The site on this HNH endonuclease asks a nanobody to handle several kinds of chemistry at once. A helix carrying the target's E61, K64 and R65 runs into loops where hydrophobic side chains sit among polar ones and exposed backbone. A binder has to cover the greasy parts while giving the polar groups something in exchange for the water they lose.

Target sequence: MLTGTRAVSREDQQALDGQRAKKAKKLSDDSLRARAEKGRKKPSTYQQSTTQYERSVWVAEYAKRLANGICQLCLQPAPFENAKGVSYLETHHIVWLAKCGEDTIANTVALCPNCHKKMHIVDDKKDVEILQQRAKPLGDGA

Starting nanobody: QVQLQESGGGLVQAGGSLRLSCAASGSITSNNPMGWYRQAPGKQREFVAISHRGQTYYAGSVKGRFTISRDNAKNTVYLQMNSLEPEDTAVYYCNVYIGGLKYWGQGTQVTVSA

Computed backbone of the complex, before any changes:
């Protein structure tokens, strides 16, 4: 099994994908369909390496218990359950780890997939402030 | 295992009101979400309202007409339903979340006649 870094970095692959996407967006519907129908049916594969952050399982579990099946941003119930019936939420670091955020209870919330993706794409300042308030430790009435 | 008992359903004319109650057994705190869902014949169960840690959220179709409240000392959640419409006809289910799992009551029928 091949592992490790290819000659093309993650950044170079993202730039190439961006160029291809811009070209596709300029095509008419008919031209785009024709190109899509001529493409290979099975995509090629490549391997790349990335740096990952080691995260505390204790912080993640605590955040999910605090949320207890309810998204901490939109306040809606989780949209679905896993096979064991547990409400599905994803942990999110309010200040991102890549921006020197801490892997701590005070910086971690549990969100539905929609709100989690919204925080990564939009990162609205008002939403950040809401989440900082809602990351308070578990406590009845605290 | 937690048990939930709904009450307060019935038949009411459009424009009328009903108040639903749901009592939960066991040790329930404000950190255990409690709420209401409903299911009309032939439809999927849909969210109505939730109360968790002093916050509430409502489905758009009931916002402004329905009010959820709870009495944590009695482990009870309430749904005040005003300005009822025929489309509100459904079986209303209470639930509570414990450890991310949903526990359901048996449901109470609400029927709104034109």
């Amino acid at each position: 099994m091949l592992t490790g870094t290819r000659a093309v970095s993650r950044e170079d692959q993202q730039a190439l994908d961006g160029q291809r996407a811009k070209k596709a967006k300029k095509l008419s519907d008919d031209s785009l369909r024709a190109r899509a129908e001529k493409g290979r049916k099975k995509p090629s594969t490549y391997q790349q390496s990335t740096t990952q952050y080691e995260r505390s399982v204790w912080v993640a579990e605590y955040a999910k218990r605090l949320a207890n099946g309810i998204c901490q941003l939109c306040l809606q119930p989780a949209p679905f359950e896993n096979a064991k019936g547990v409400s599905y939420l994803e942990t999110h670091h309010i200040v991102w780890l890549a921006k020197c955020g801490e892997d701590t209870i005070a910086n971690t919330v549990a969100l539905c997939p929609n709100c989690h993706k919204k925080m990564h794409i939009v990162d609205d300042k008002k939403d950040v402030e809401i989440l900082q308030q809602r990351a308070k430790p578990l406590g009845d009435g605290a | 295992q937690v048990q939930l008992q709904e009450s307060g359903g019935g038949l009411v004319q459009a424009g009328g009101s009903l108040r639903l109650s749901c009592a939960a057994s066991g040790s329930i705190t404000s950190n255990n979400p409690m709420g209401w869902y409903r299911q009309a014949p032939g439809k999927q169960r849909e969210f109505v309202a939730i109360s968790h840690r002093g916050q509430t959220y409502y489905a758009g179709s009931v916002k402004g007409r329905f009010t959820i409240s709870r009495d944590n000392a009695k482990n009870t959640v309430y749904l005040q339903m005003n300005s009822l419409e025929p489309e509100d006809t459904a079986v209303y289910y209470c639930n509570v979340y414990i450890g991310g799992l949903k526990y359901w009551g048996q449901g109470t029928q609400v029927t709104v006649s034109a």

All structures and binding changes here come from computational prediction, with nothing measured at the bench. Numbering is sequential along each chain rather than by an antibody scheme. Target residues are marked as such, and all others belong to the nanobody.

At the start, P33 in CDR1, I50 and H52 in CDR2, and Y97 in CDR3 gather around target I70. Q55 and Y57 lie against target L75, while the rest of CDR3 reaches target N68, E81 and G85 to S87. Each candidate is made from the working design, meaning the best so far, and compared with it.

## Candidate 1: Y97H/L101R

With Y97H/L101R in CDR3, predicted binding is weaker, and the starting design stays. Y97 covers target N68, G69 and I70. The smaller histidine hydrogen-bonds to target N68 but packs only against I70. R101 adds a hydrogen bond to the target's K84 backbone, while K102 loses its salt bridge to target E81. This pair alone cannot show which substitution is responsible.

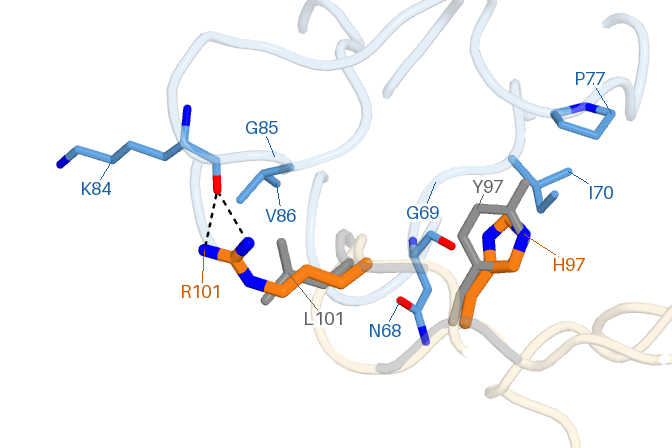
Y97H/L101R near target N68 to I70 and K84 to V86, with old side chains gray, new ones orange and target residues blue. The close-ups each come from a single predicted structure, whose polar contacts are dashed; a bond that most other predictions lack is treated as absent in the text.

## Candidate 2: Y97R

Y97R is predicted to be harmful and is dropped. Arginine still touches target I70 and finds a hydrogen bond to target S87, but gives up the packing against target N68 and G69. N31 also comes away from target L138. A flexible, charged chain may be a poor stand-in for a flat ring here.

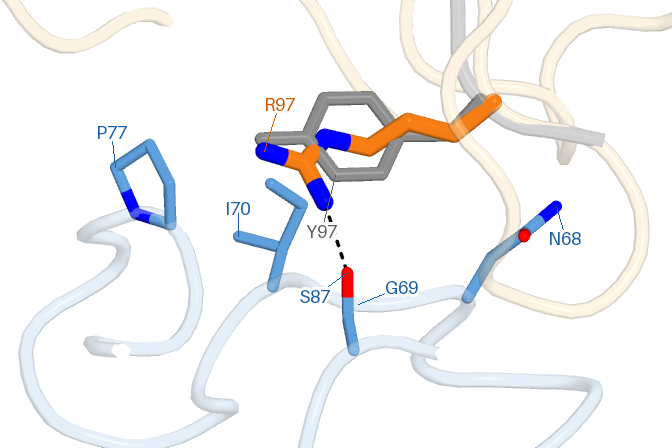
Y97R beside target N68, G69, I70 and S87.

## Candidate 3: L101R

L101R alone makes predicted binding stronger and joins the working design. Leucine rests on target G85 and V86. Arginine keeps the V86 contact and donates a hydrogen bond to the target's K84 backbone, which a leucine side chain cannot do. H52 also trades packing on target A67 for a bond to its backbone. In hindsight, Y97H looks like the liability in candidate 1.

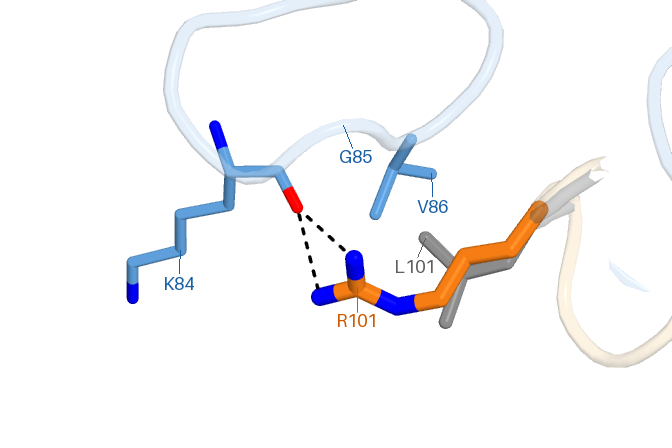
L101R against target K84, G85 and V86.

## Candidate 4: H52M/R101W

After H52M/R101W, predicted binding is much weaker, so neither is kept. The pair removes the histidine that bonds to the backbone of target L66 and A67, and the arginine that bonds to that of target K84. The complex cannot be placed reliably, leaving no new contacts to interpret.

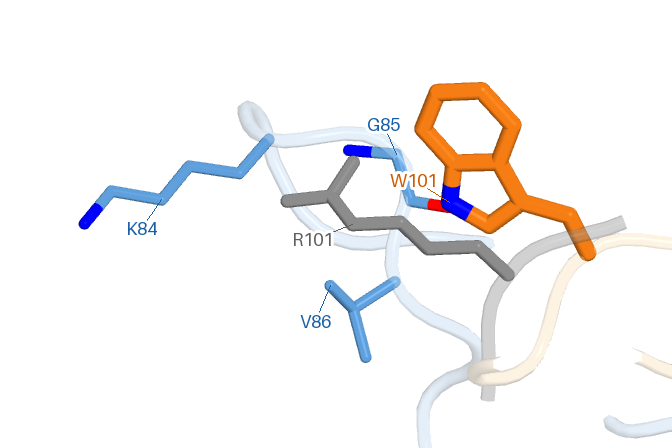
R101W with target K84, G85 and V86.

## Candidate 5: Y97Q/G99Y

Y97Q/G99Y is predicted to be very harmful and is discarded. CDR3 loses the ring over target N68 to I70 and gains a bulky one at 99, where glycine's backbone bonds to target N68. Either could upset the loop, but the modelled arrangement is too uncertain to tell.

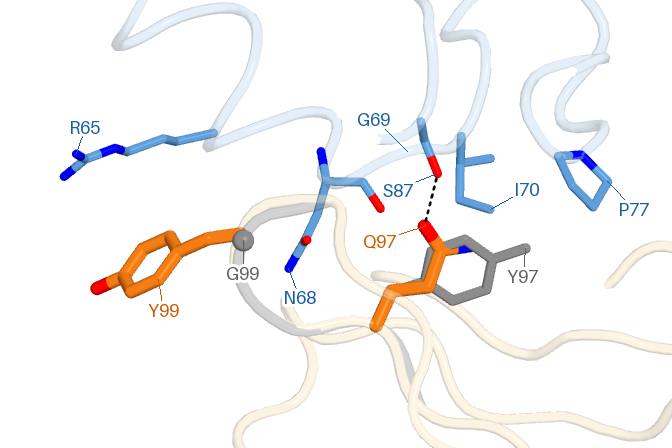
Y97Q/G99Y near target R65, N68, G69 and I70.

## Candidate 6: R53K/Y57K

The CDR2 pair R53K/Y57K weakens predicted binding and is left behind. R53 hydrogen-bonds to the backbone of target R134 and K136, whereas the shorter lysine bonds to the target's L66 backbone and touches its L138. K57 still lies along target L75 and Q76, but lacks tyrosine's hydrogen bond to the latter. H52 loses its bonds to the target backbone too, so the cost may be spread across the loop.

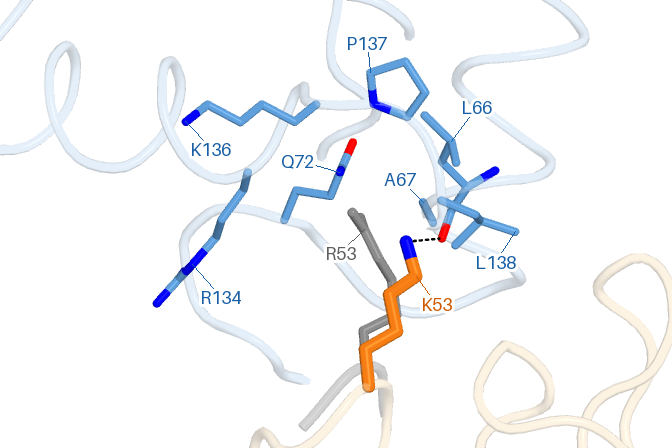
R53K among target L66, R134, K136 and L138.

## Candidate 7: H52M

With H52M by itself, predicted binding is much weaker, and histidine stays. No trustworthy bound structure emerges. Histidine sets a rigid ring against target I70 and bonds to the nearby backbone, and flexible methionine may fail to supply that shape. This substitution could account for candidate 4, which leaves the effect of R101W unknown.

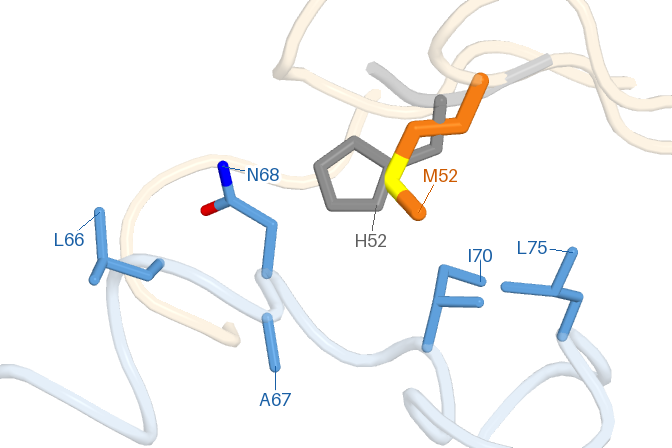
H52M beside target L66, A67 and I70.

## Candidate 8: G99D/G100Q

G99D/G100Q is predicted to be helpful, and both enter the working design. Q100 preserves glycine's backbone hydrogen bonds to target N68 and S87 and adds a side chain that lies against target K64 and V86. D99 loses its backbone bond to target N68 and only grazes that residue. The new packing is a plausible source of the gain, although the two substitutions are not separated here.

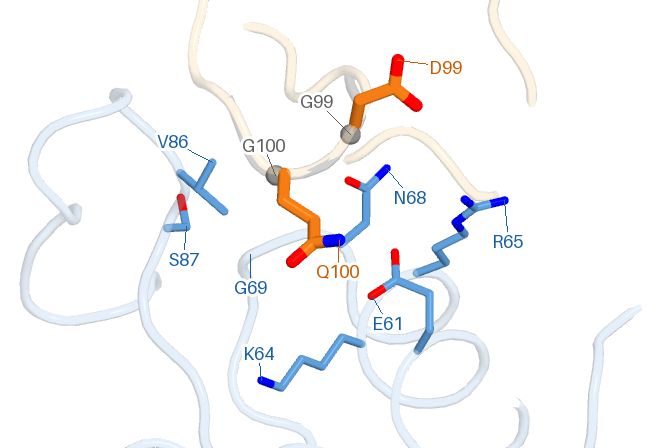
G99D/G100Q with target K64, N68, V86 and S87.

## Candidate 9: N31I/H52F/Q55E/Y97H

N31I/H52F/Q55E/Y97H leaves predicted binding about the same, so the working design stands. I31 loses asparagine's bond to the target's R65 backbone, and E55 loses glutamine's bond to target R134. F52 packs against target A67, N68 and I70 without histidine's hydrogen bonds. H97 touches target G69 and I70 and bonds to the N68 backbone. Gains and losses may cancel, but the hydrogen bonds from 52 appear dispensable in this setting.

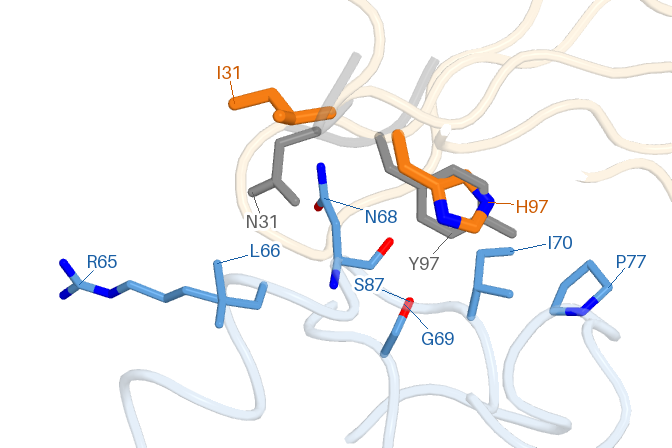
Y97H and N31I near target R65, N68, G69 and I70.

## Candidate 10: Y97H

On its own, Y97H is predicted to be harmless, though with no gain it is not adopted. Histidine exchanges packing on target N68 for a bond to its backbone, while H52 and Q55 lose hydrogen bonds to target A67 and R134, respectively. Unlike in candidate 1, the ring stays on target G69 as well as I70, so the altered CDR3 may accommodate it better.

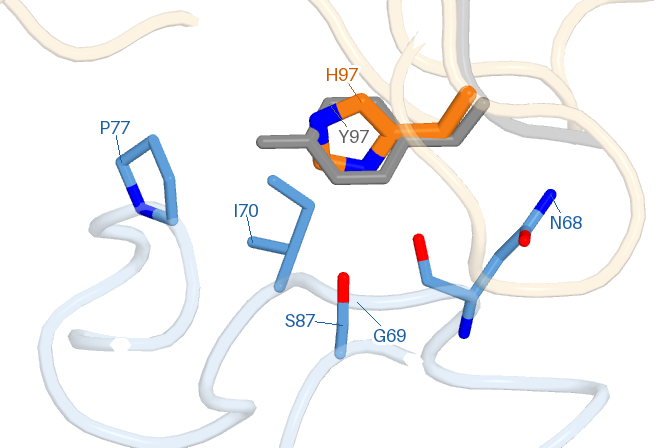
Y97H over target N68, G69 and I70.

## Candidate 11: Y97R/D99S

For Y97R/D99S, predicted binding is much weaker, and the pair is rejected. R97 covers target N68 to I70 and bonds to target S87, while S99, like aspartate, hardly meets the target. The clearest loss is further along CDR3, where R101 lets go of target K84 and V86. Arginine at 97 may disturb the loop, but serine could contribute.

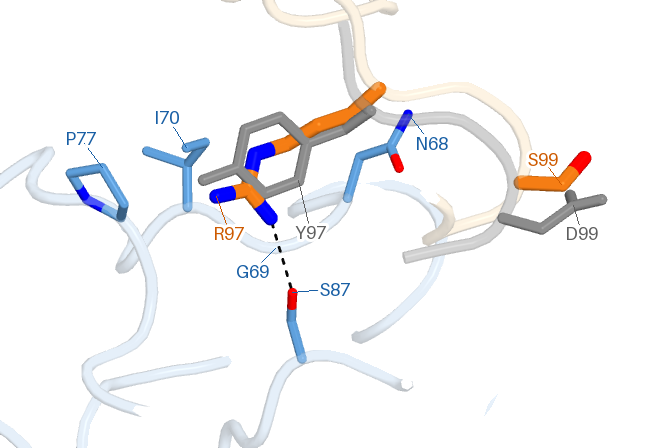
Y97R/D99S near target N68, I70 and S87.

## Candidate 12: S30F

S30F in CDR1 makes no real difference to predicted binding and is not retained. Serine only brushes target L138, whereas phenylalanine settles against it. Meanwhile, H52 stops packing against target A67. The added hydrophobic contact seems either to be worth little or to be offset.

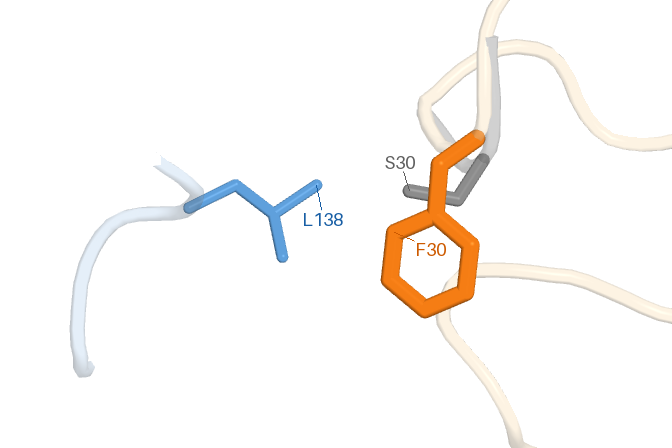
S30F next to target L138.

## Candidate 13: D99R

D99R is predicted to be neutral, and aspartate remains. Arginine restores the backbone bond to target N68 and leans on target R65, at the price of bringing positive charges together. Those effects may balance. Tolerance of a charge reversal suggests that the negative charge at 99 is not essential.

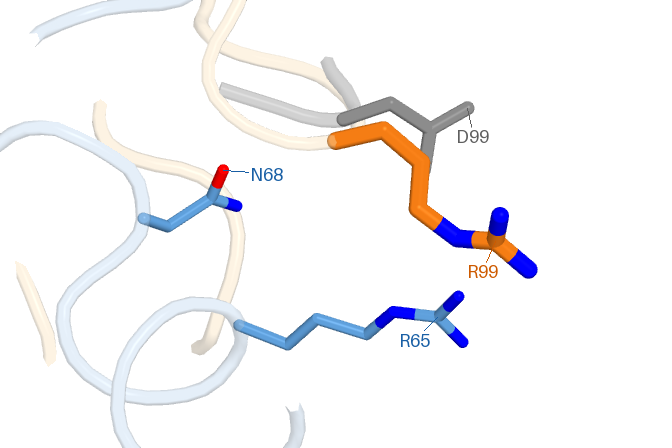
D99R beside target R65 and N68.

## Candidate 14: H52W/Y57T

With H52W/Y57T, predicted binding is essentially unchanged, and the pair is not carried forward. Tryptophan gives up histidine's hydrogen bonds but extends beyond target A67 and I70 to Q72 and L75. Threonine replaces tyrosine's bond to target Q76 with one to the target's L75 backbone. R53 and Q55 lose their bonds to target R134. There appears to be room for a large ring at 52, at least with a small residue at 57.

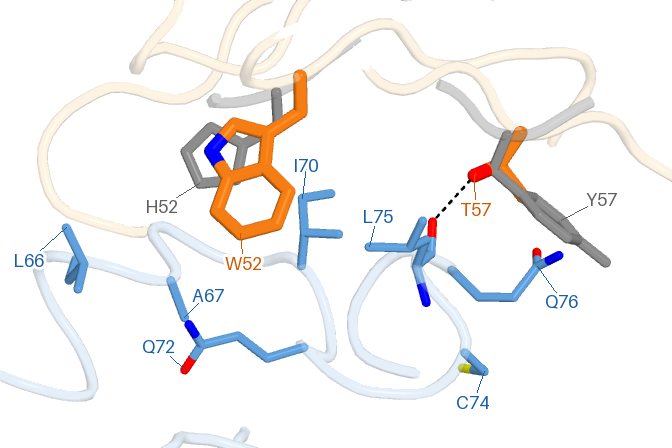
H52W/Y57T with target A67, I70, Q72, L75 and Q76.

## Candidate 15: H52Y/Q100G

H52Y/Q100G is predicted to be very harmful and is set aside. Glycine removes the side chain lying on target K64 and V86, and tyrosine puts a longer, hydroxyl-tipped ring where histidine meets target A67 and I70. Earlier designs accept glycine at 100 and other rings at 52, so without a dependable structure the size of the drop is unexplained.

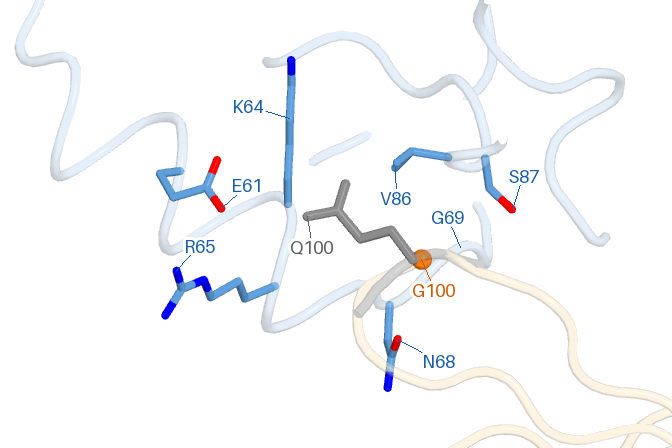
Q100G near target K64, N68, V86 and S87.

## Candidate 16: Q100L

Q100L gives weaker predicted binding, so glutamine stays. Leucine keeps the backbone bonds and the contacts with target K64 and V86, and even adds packing on target N68. The contacts do not explain the loss. Possibly a purely hydrophobic tip is ill suited to the neighborhood of the target's charged E61 and K64.

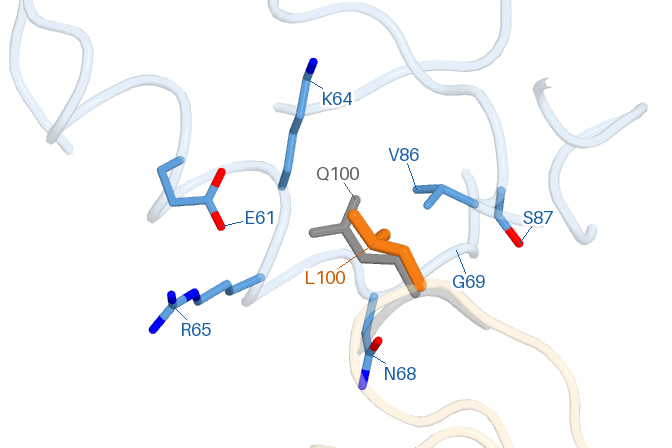
Q100L among target E61, K64, N68 and V86.

## Candidate 17: Q100Y

With Q100Y, predicted binding is much weaker, and glutamine again stays. Tyrosine retains the old contacts, hydrogen-bonds to target E61 and presses against target R65 and N68, so a richer set of contacts is no guarantee of improvement. Taken with leucine, this suggests that the position prefers a slim polar side chain to a bulky or greasy one.

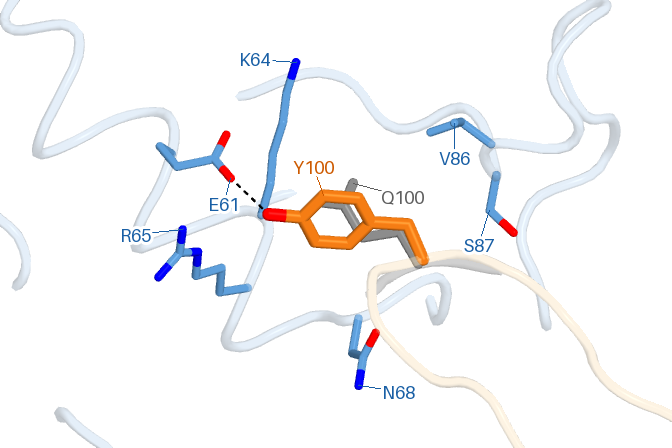
Q100Y among target E61, K64, R65 and N68.

## Candidate 18: R53N/Q55E/Y57S/Y97H

R53N/Q55E/Y57S/Y97H makes predicted binding stronger and becomes the working design. N53 nearly withdraws from the target, giving up arginine's bonds to the backbone of target R134 and K136. E55 stays on target L75 but loses its bond to target R134. S57 leaves target Q76, which framework F47 now touches, and bonds to the target's L75 backbone. H97 bonds to the target's N68 backbone while covering G69 and I70, and H52 loses its bond to target A67.

Short polar side chains reaching backbone may help, as may reduced positive charge near the target's basic residues. Y97H alone is neutral in this background, so the gain seems to need at least one of the CDR2 substitutions.

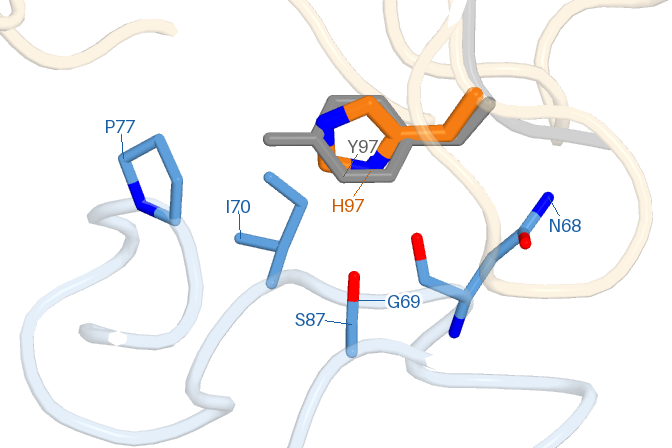
Y97H with target N68, G69, I70 and S87.

## The resulting design

Candidate 18 is the best overall, carrying R53N/Q55E/Y57S/Y97H/G99D/G100Q/L101R. Its predicted binding is much stronger than the starting nanobody's, with moderate confidence in the modelled interface.

Final sequence: QVQLQESGGGLVQAGGSLRLSCAASGSITSNNPMGWYRQAPGKQREFVAISHNGETSYAGSVKGRFTISRDNAKNTVYLQMNSLEPEDTAVYYCNVHIDQRKYWGQGTQVTVSA

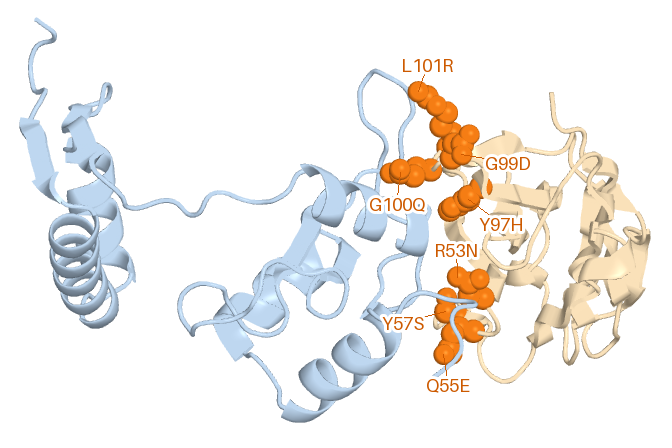
The whole final complex, with the target pale blue, the nanobody pale orange and side chains that differ from the start as orange spheres.

## What this target wants

The predictions favor a binder that covers target I70 and L75 and hydrogen-bonds to the exposed backbone nearby. P33, I50 and the rings at 52 and 97 surround target I70, although the first two are never varied. Histidine suits 52, with phenylalanine and tryptophan tolerated in combinations. Position 97 takes tyrosine, or histidine once the rest of CDR3 has changed.

In CDR3, the backbone at 100 bonds to target N68 and S87, and the favored side chain is glutamine, which also reaches target E61 in the final model. Arginine at 101, bonded to the target's K84 backbone, is the only substitution predicted to help in isolation, and K102 pairs with target E81. In CDR2, N53, E55 and S57 are favored as a set alongside H97. Positions 30 and 99 show some latitude.

The predictions argue against methionine at 52, arginine at 97, leucine or tyrosine at 100, and paired lysines at 53 and 57, even where those side chains make new contacts.